User: The target is a Drosophila C-type lectin domain-containing protein, or one domain of it: MFRLLVLICFLQLWSCQKTTEKYVVASFGKVNWFQAHQICHRSDMILATVTSYEQHVQVIRSIALNGHLLGYEGFWLGASNLADLKSWTWLGLGIPLGYKRWASDEPQSDLIGKEGCMVLGLDTSWYSVDCRSEYYFICERQCNSTKSLEPLYI
The starting minibinder has 64 residues: NKEDKEEAADQLLKIVRFLFALIKEVRRRIDNGDGDDEEDEEIIQALQDLIKAIFDAIDEVLQQ

Co-folded model of the target and the binder:
């Protein structure tokens, strides 16, 4: 029993570190941003975050590996301005955007003071769109997430 | 240095973006019933194989 549990934990860490499966492209159908957030969380994941060039490469690679979805216009990511209708944050991490890959003229000024959610386009750039629009979406696995749920007392 | 590696990888990513656009156009042909679907699926597979090879090159550039 104990050796099996250790092996399962190691395999989870190995999967997260060895492969590009950090990102999971949801192929069910198009949903709004709030539904996408809920679906990722039901699977113990978050809506995808992109905080470095390496993650930018990884998330695009995950789309390419799901080639049947390449005919579509974009995929939800886990950023929005919903907290103050101005500042963009990664919901699952609770931090502001640092690394940025906005398309030209994005986020558009006509969305200032309005709710906006982030879509990754097939041109690999970010777009601000209405959060009630429907897109496919990308979830992100959190390495060591099961460790954060364990009791922390000795 | 890291900035040079990322710039080189970004040039390869520009090729990936172009290949995405080609795949989208070929899929539009299939969806509209234009041309030969079997040939078009072979083209899409070749483009996907090329994209995979480009990501392998990106991995090598970023690890140097």
């Amino acid at each position: 029993m104990f050796r099996l549990l250790v092996l399962i934990c190691f395999l989870q860490l190995w999967s997260c570190q060895k492969t590009t499966e950090k990102y999971v492209v949801a192929s069910f159908g198009k949903v709004n941003w709030f539904q996408a957030h809920q679906i990722c969380h039901r699977s113990d994941m978050i809506l995808a975050t992109v905080t470095s060039y390496e993650q930018h490469v990884q998330v695009i690679r995950s789309i390419a590996l799901n080639g049947h979805l390449l005919g579509y216009e974009g995929f939800w990511l886990g950023a929005s301005n919903l907290a103050d209708l101005k500042s963009w944050t990664w919901l699952g991490l609770g931090i502001p955007l640092g690394y940025k890959r906005w398309a030209s003229d994005e986020p558009q000024s006509d969305l200032i003071g309005k709710e906006g959610c982030m879509v990754l386009g097939l041109d690999t750039s970010w777009y601000s769109v209405d959060c009630r629009s429907e897109y496919y979406f990308i979830c992100e696995r959190q390495c060591n997430s099961t460790k954060s749920l364990e009791p922390l007392y000795i | 240095n890291k900035e040079d590696k990322e710039e080189a990888a970004d040039q390869l990513l520009k090729i990936v973006r172009f290949l995405f656009a080609l795949i989208k156009e070929v899929r539009r042909r299939i969806d509209n019933g234009d041309g030969d679907d079997e040939e078009d699926e072979e083209i899409i597979q070749a483009l996907q194989d090329l994209i995979k090879a480009i990501f392998d090159a990106i991995d090598e550039v970023l690890q140097q």
Where does it sit?

Expert: Two binder helices lie against a helical stretch of the target bearing Tyr53, Val57, Ile60, Arg61 and Ala64, and reach nearby Leu70, Arg101 and Thr124. All structures and outcomes here are computed predictions, with nothing measured.

User: Binder Glu6 touches target Tyr53, and binder Asp59 pairs with target Arg61. What about lysine in place of Glu6 and serine in place of Asp59?

Expert: This mutant is a poorer predicted binder. Lys6 still touches Tyr53, but Ser59 has no lasting contact, so the lost salt bridge may be responsible.

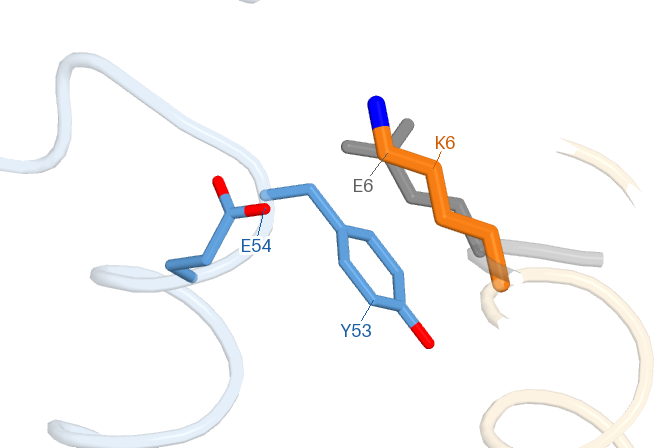
Lysine in place of Glu6 near target Tyr53 and Glu54, with the old side chain gray, the new orange and target residues blue. These views use one predicted model apiece and draw its polar contacts as dashes; the discussion ignores those that don't recur across predictions.

User: And tyrosine in place of Arg17, with valine in place of Phe20?

Expert: On the first helix, Arg17 meets target Asp123 and Thr124, while Phe20 covers target Ile60, Ala64 and Leu70. The result is a poorer predicted binder. Tyr17 finds target Ile60, Leu122 and Thr124, but Val20 keeps only Ala64, probably leaving that hydrophobic patch underfilled.

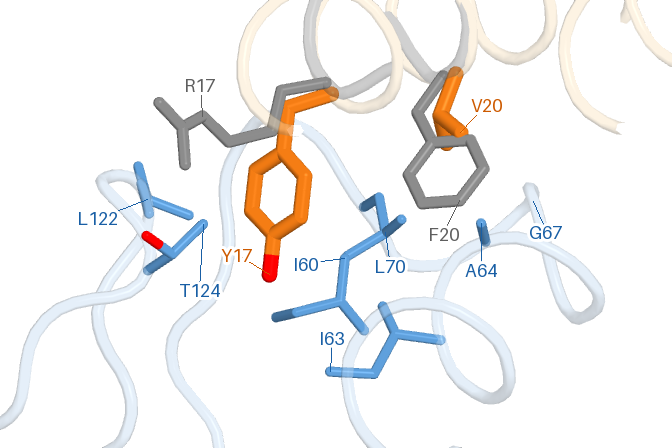
Tyrosine in place of Arg17 and valine in place of Phe20 near target Ile60, Ala64 and Leu122, with the old binder overlaid on the new pose.

User: What of arginine in place of Lys2 and leucine in place of Phe55?

Expert: Lys2 has no regular partner; Phe55, on the second helix, rests on target Val57, Ile60 and Arg61. This is a better predicted binder and becomes the parent, the design that further swaps build on. Leu55 keeps those contacts and hydrogen-bonds through backbone to Arg61, while Arg2 forms a salt bridge with target Glu54. Either swap could explain the gain.

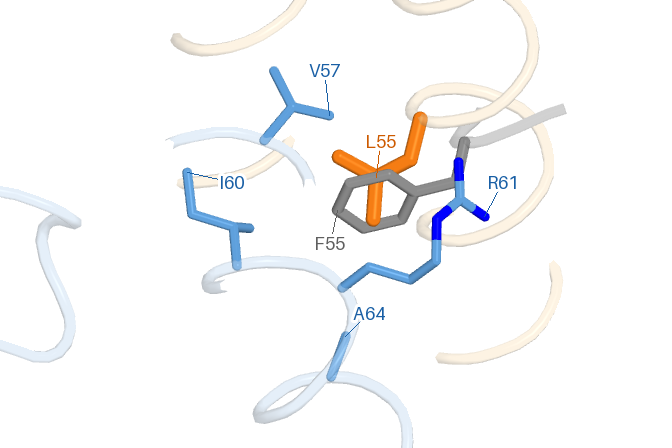
Leucine in place of Phe55, beside target Val57, Ile60 and Arg61.

User: Binder Leu13 touches target Tyr53, and binder Ile23 target Leu70. How about lysine in place of Leu13 and alanine in place of Ile23?

Expert: That gives a far poorer predicted binder, with no reliable placement on the target. Burying lysine's charge is a plausible cause.

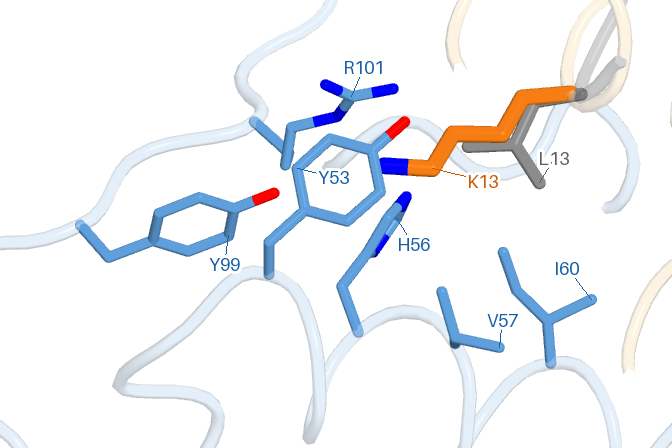
Lysine in place of Leu13, overlaid on the parent's pose near target Tyr53, Ile60 and Arg101.

User: What about tyrosine in place of Phe20 and alanine in place of Asp56?

Expert: Phe20 now contacts target Ile60, Ala64, Leu70 and Thr124; binder Asp56 pairs with target Arg61. The mutant is a much poorer predicted binder, and its position is uncertain. A hydroxyl in a greasy patch and a missing acid could both hurt.

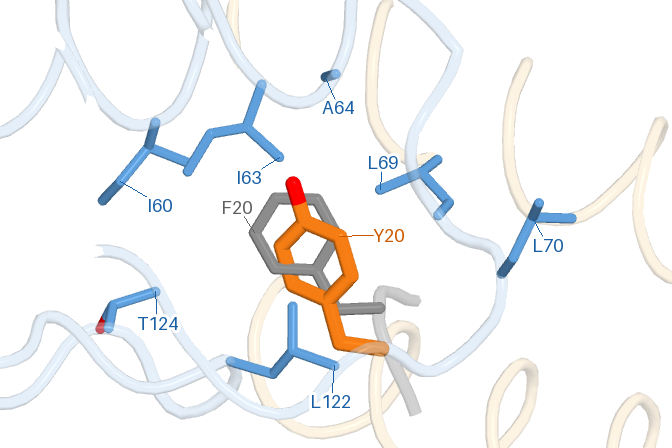
Tyrosine in place of Phe20, among target Ile60, Ala64 and Leu70.

User: At the same patch, take alanine in place of Phe20, plus valine in place of Leu62, which touches target Tyr53 and Glu54.

Expert: It is a far poorer predicted binder, lacking a dependable pose. Both side chains shrink, presumably giving up hydrophobic contact.

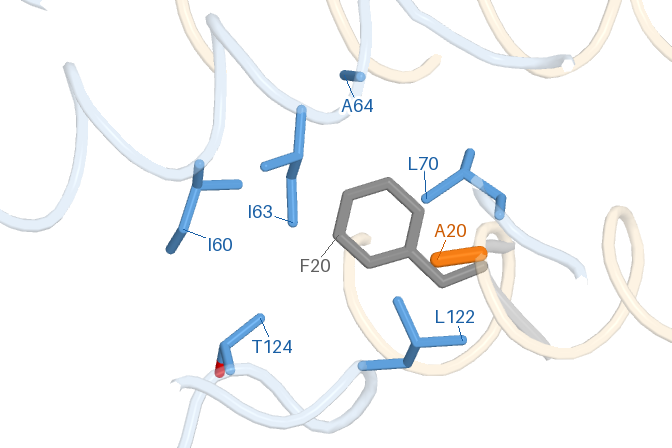
Alanine in place of Phe20, overlaid on the parent's pose near target Ile60 and Leu70.

User: Suppose tyrosine in place of Phe20 comes with glutamine in place of Glu6, the neighbor of target Tyr53?

Expert: Again a much poorer predicted binder emerges, with no trustworthy arrangement. Suspicion falls on the recurring tyrosine, though it never appears alone.

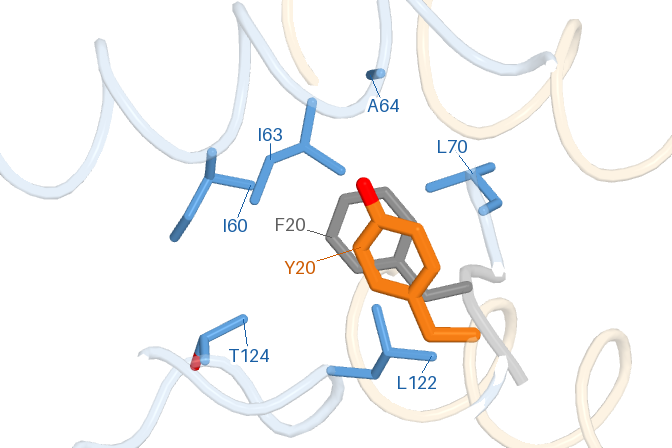
Tyrosine in place of Phe20, near target Ile60, Leu70 and Leu122.

User: And tryptophan in place of Glu6, by target Tyr53, with threonine in place of Arg17, by target Asp123 and Thr124?

Expert: This is a far poorer predicted binder. Trp6 only grazes target Glu54, Thr17 keeps just Asp123, and binder Arg2 and Leu62 both lose Glu54. The bulky ring may push that end away.

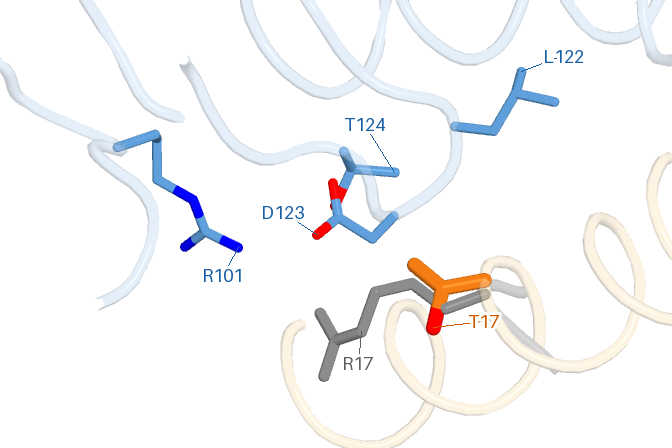
Threonine in place of Arg17, beside target Arg101, Asp123 and Thr124.

User: What follows from leucine in place of Lys52 and glutamate in place of Asp59?

Expert: Lys52 brushes target Arg61, with which Asp59 pairs. The mutant is a better predicted binder and the new parent. Leu52 lies against target Ala64 and Leu65, while Glu59 retains the salt bridge and reaches target Val57. Added nonpolar contact and less positive charge near Arg61 may both help.

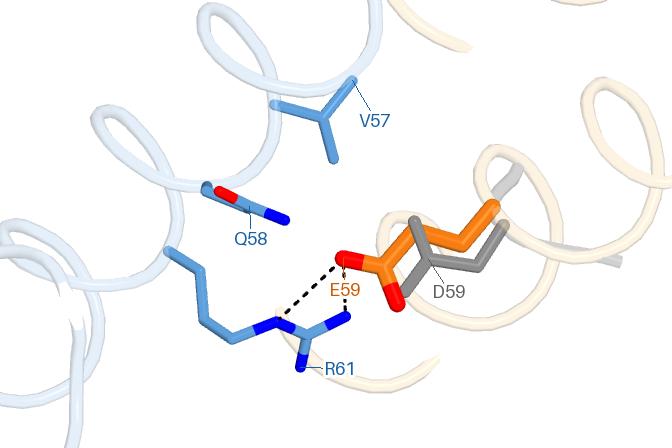
Glutamate in place of Asp59, beside target Val57, Gln58 and Arg61.

User: Binder Leu22 has no stable target contact, and binder Ile23 touches target Leu70. What about glutamine in place of Leu22 and alanine in place of Ile23?

Expert: Together they make a better predicted binder, which becomes the parent. Ala23 still touches Leu70. Binder Lys24 gains target Leu122, binder Arg27 gains target His68, and binder Gln48 hydrogen-bonds to the backbone of target Leu65. Perhaps the smaller alanine lets the helix settle closer.

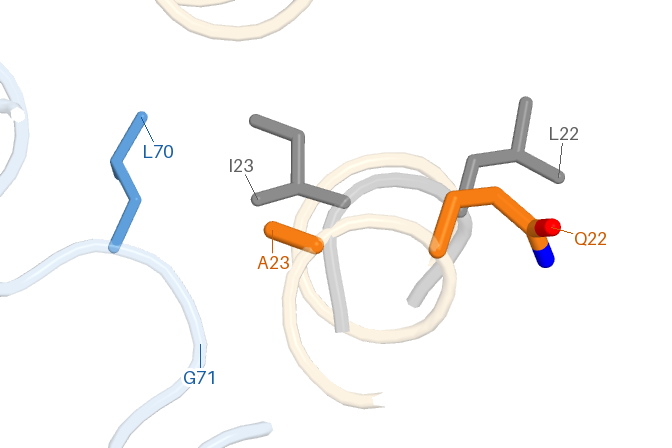
Alanine in place of Ile23 and glutamine in place of Leu22, with target Leu70 and Gly71.

User: How about tyrosine in place of Ile44 and glutamate in place of Leu55?

Expert: Ile44 skims target Gly67 and Leu70; Leu55 covers target Val57, Ile60 and Arg61. This is a much poorer predicted binder. Tyr44 hydrogen-bonds to the backbone of Gly67 and Leu70, but binder Arg27 loses those same bonds. Glu55 keeps only Arg61, its charge probably unsuited to the nonpolar neighbors.

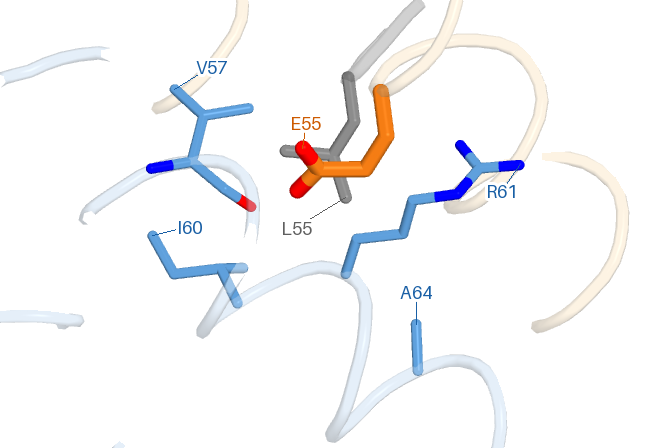
Glutamate in place of Leu55, beside target Val57, Ile60 and Arg61.

User: And methionine in place of Asp10, with isoleucine in place of Lys24?

Expert: Asp10 hydrogen-bonds to target Tyr53 and pairs with target Arg101; Lys24 pairs with target Glu73 and touches Gly71 and Leu122. A far poorer predicted binder results. Met10 still meets Tyr53, and Ile24 meets Gly71 and Leu122, but those hydrogen bonds and salt bridges vanish. Packing alone seems insufficient here.

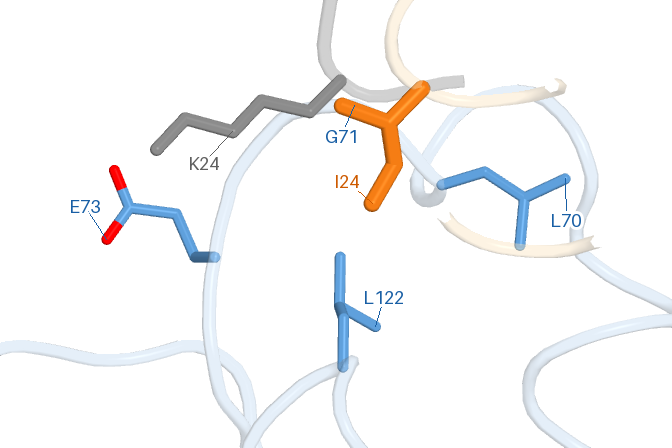
Isoleucine in place of Lys24, near target Gly71, Glu73 and Leu122.

User: What about tyrosine in place of Ala9 and valine in place of Leu13?

Expert: Ala9 sits against target Tyr53, while Leu13 lightly touches that ring and nearby residues. The mutant is a far poorer predicted binder. Tyr9 adds target Val57 and a hydrogen bond to target His56, and Val13 grazes target Thr124. However, binder Asp10 loses its hydrogen bonds to Tyr53, suggesting crowding.

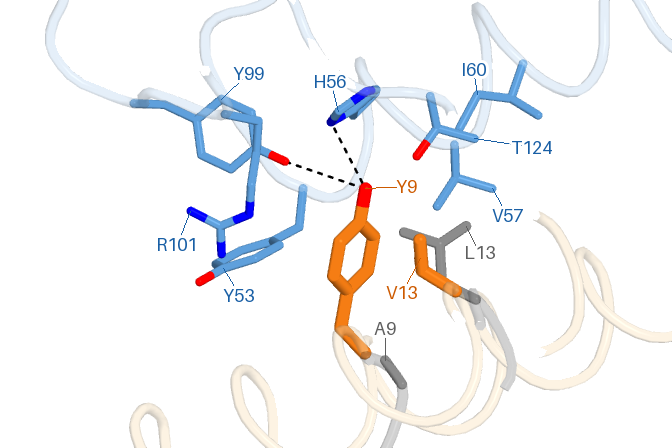
Tyrosine in place of Ala9 and valine in place of Leu13, near target Tyr53, His56 and Val57.

User: Consider isoleucine in place of Glu59 and lysine in place of Leu62.

Expert: Glu59 engages target Val57 and Arg61; Leu62 meets target Tyr53 and Glu54. This is a poorer predicted binder. Ile59 keeps only Val57 and Lys62 only Tyr53. Losing the salt bridge to Arg61, along with binder Arg2's to Glu54, probably contributes.

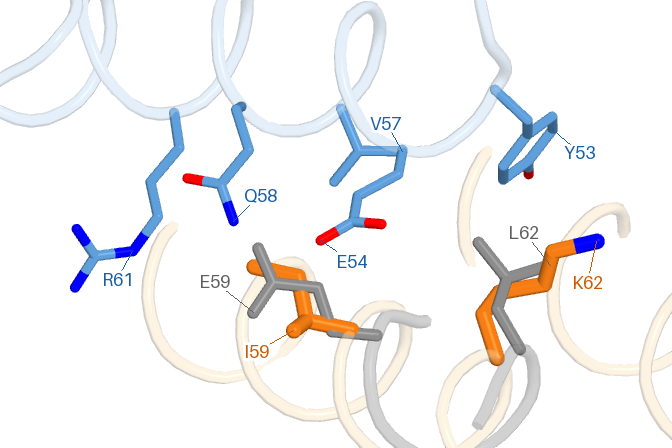
Isoleucine in place of Glu59 and lysine in place of Leu62, near target Tyr53, Glu54, Val57 and Arg61.

User: What of threonine in place of Ala9 and glutamine in place of Phe20?

Expert: Ala9 adjoins target Tyr53, and this parent's Phe20 spans target Ile60, Leu70, Leu122 and Thr124. The swaps yield a much poorer predicted binder. Thr9 hydrogen-bonds to Tyr53 as binder Asp10 loses a bond there. Gln20 scarcely reaches the patch and is likely too polar for it.

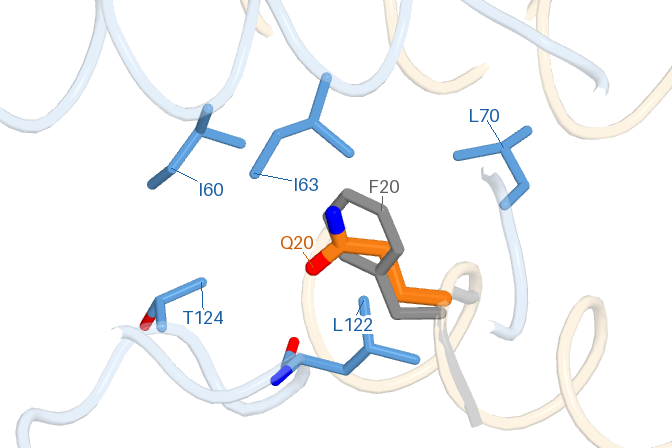
Glutamine in place of Phe20, among target Ile60, Leu122 and Thr124.

User: And histidine in place of Phe20 at that patch, with valine in place of Arg27?

Expert: Arg27 hydrogen-bonds to the backbone of target Gly67 and Leu70 and lies against target His68 and Tyr72. This mutant is a far poorer predicted binder. His20 trades the packing for a hydrogen bond to target Leu122's backbone, and Val27 keeps only Tyr72. Either loss could matter.

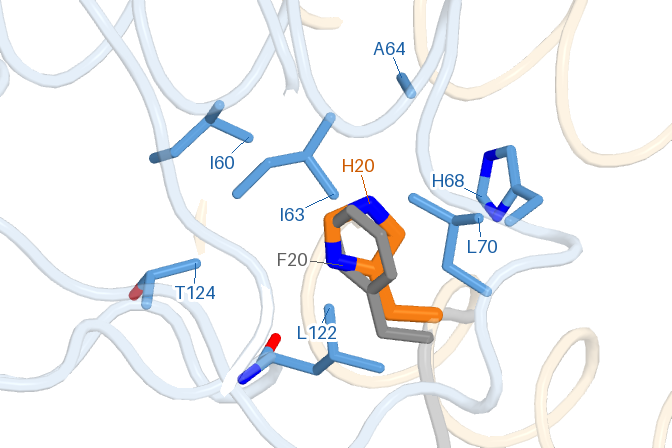
Histidine in place of Phe20, near target Ile60, Leu70 and Leu122.

User: How about lysine in place of Arg2, the partner of target Glu54, and valine in place of Phe20 on the hydrophobic patch?

Expert: That is a much poorer predicted binder. Lys2 loses the salt bridge, Val20 touches only target Leu69 and Leu122, and binder Lys24 and Arg27 shed some loop contacts. Valine again seems too small to replace the ring.

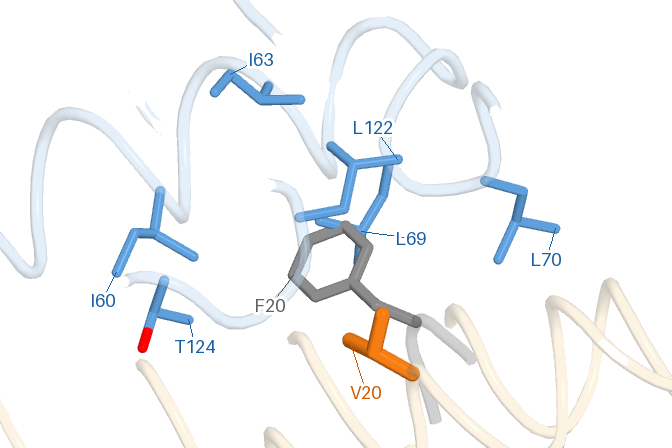
Valine in place of Phe20, near target Ile60, Leu69 and Leu122.

User: Binder Ala23 touches target Leu70, and binder Arg27 holds the surrounding loop. What about valine in place of Ala23 and glutamine in place of Arg27?

Expert: The outcome is a poorer predicted binder. Val23 has no persistent contact, and Gln27 touches Leu70 without the backbone hydrogen bonds. Glutamine may lack arginine's reach.

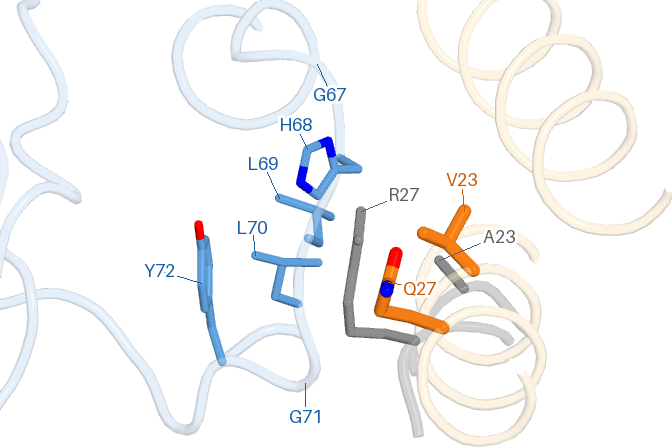
Glutamine in place of Arg27 and valine in place of Ala23, beside target Gly67, His68, Leu70 and Tyr72.

User: And asparagine in place of Ile51, with valine in place of Leu55?

Expert: Ile51 rests on target Leu70, and Leu55 on target Val57, Ile60 and Arg61. This is a poorer predicted binder. Asn51 just brushes target Ala64 and Val55 retains only Arg61, so reduced hydrophobic coverage is the likely cost.

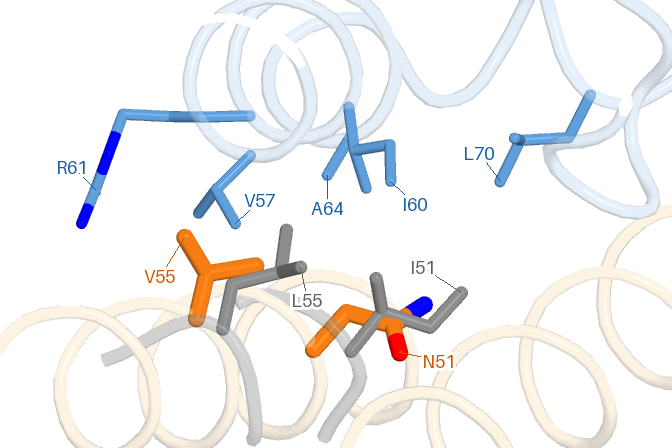
Valine in place of Leu55 and asparagine in place of Ile51, near target Val57, Ile60, Arg61 and Leu70.

User: Which design comes out best?

Expert: The parent carrying Arg2, Gln22, Ala23, Leu52, Leu55 and Glu59, a far better predicted binder than the start, with a confidently modelled interface: NREDKEEAADQLLKIVRFLFAQAKEVRRRIDNGDGDDEEDEEIIQALQDLILAILDAIEEVLQQ

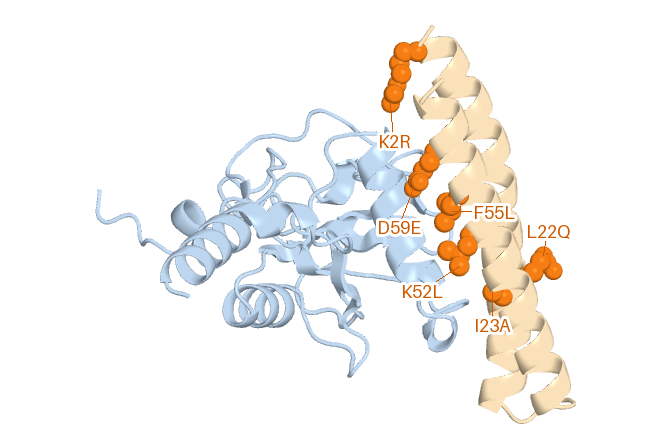
The final complex, with the target pale blue, the binder pale orange and side chains that differ from the start as orange spheres.

User: What does this target want from a binder?

Expert: The predictions favor a hydrophobic center with polar anchors around it, though paired swaps leave individual contributions uncertain. Binder Phe20 covers target Ile60, Leu70 and Leu122, while binder Ile51, Leu52 and Leu55 extend that coverage to target Val57, Ala64 and Leu65. Small side chains seem to suit binder positions 9 and 23.

Around this center, they favor matched charges: binder Arg2 and Lys24 opposite target Glu54 and Glu73, binder Asp10 by target Arg101 and Tyr53, and binder Asp56 and Glu59 at target Arg61. Binder Arg27 and Gln48 supply hydrogen bonds to the target's backbone. They disfavor smaller or more polar residues at binder position 20, charge at 13 or 55, bulky rings at 6 or 9, and trading salt bridges for nonpolar contact.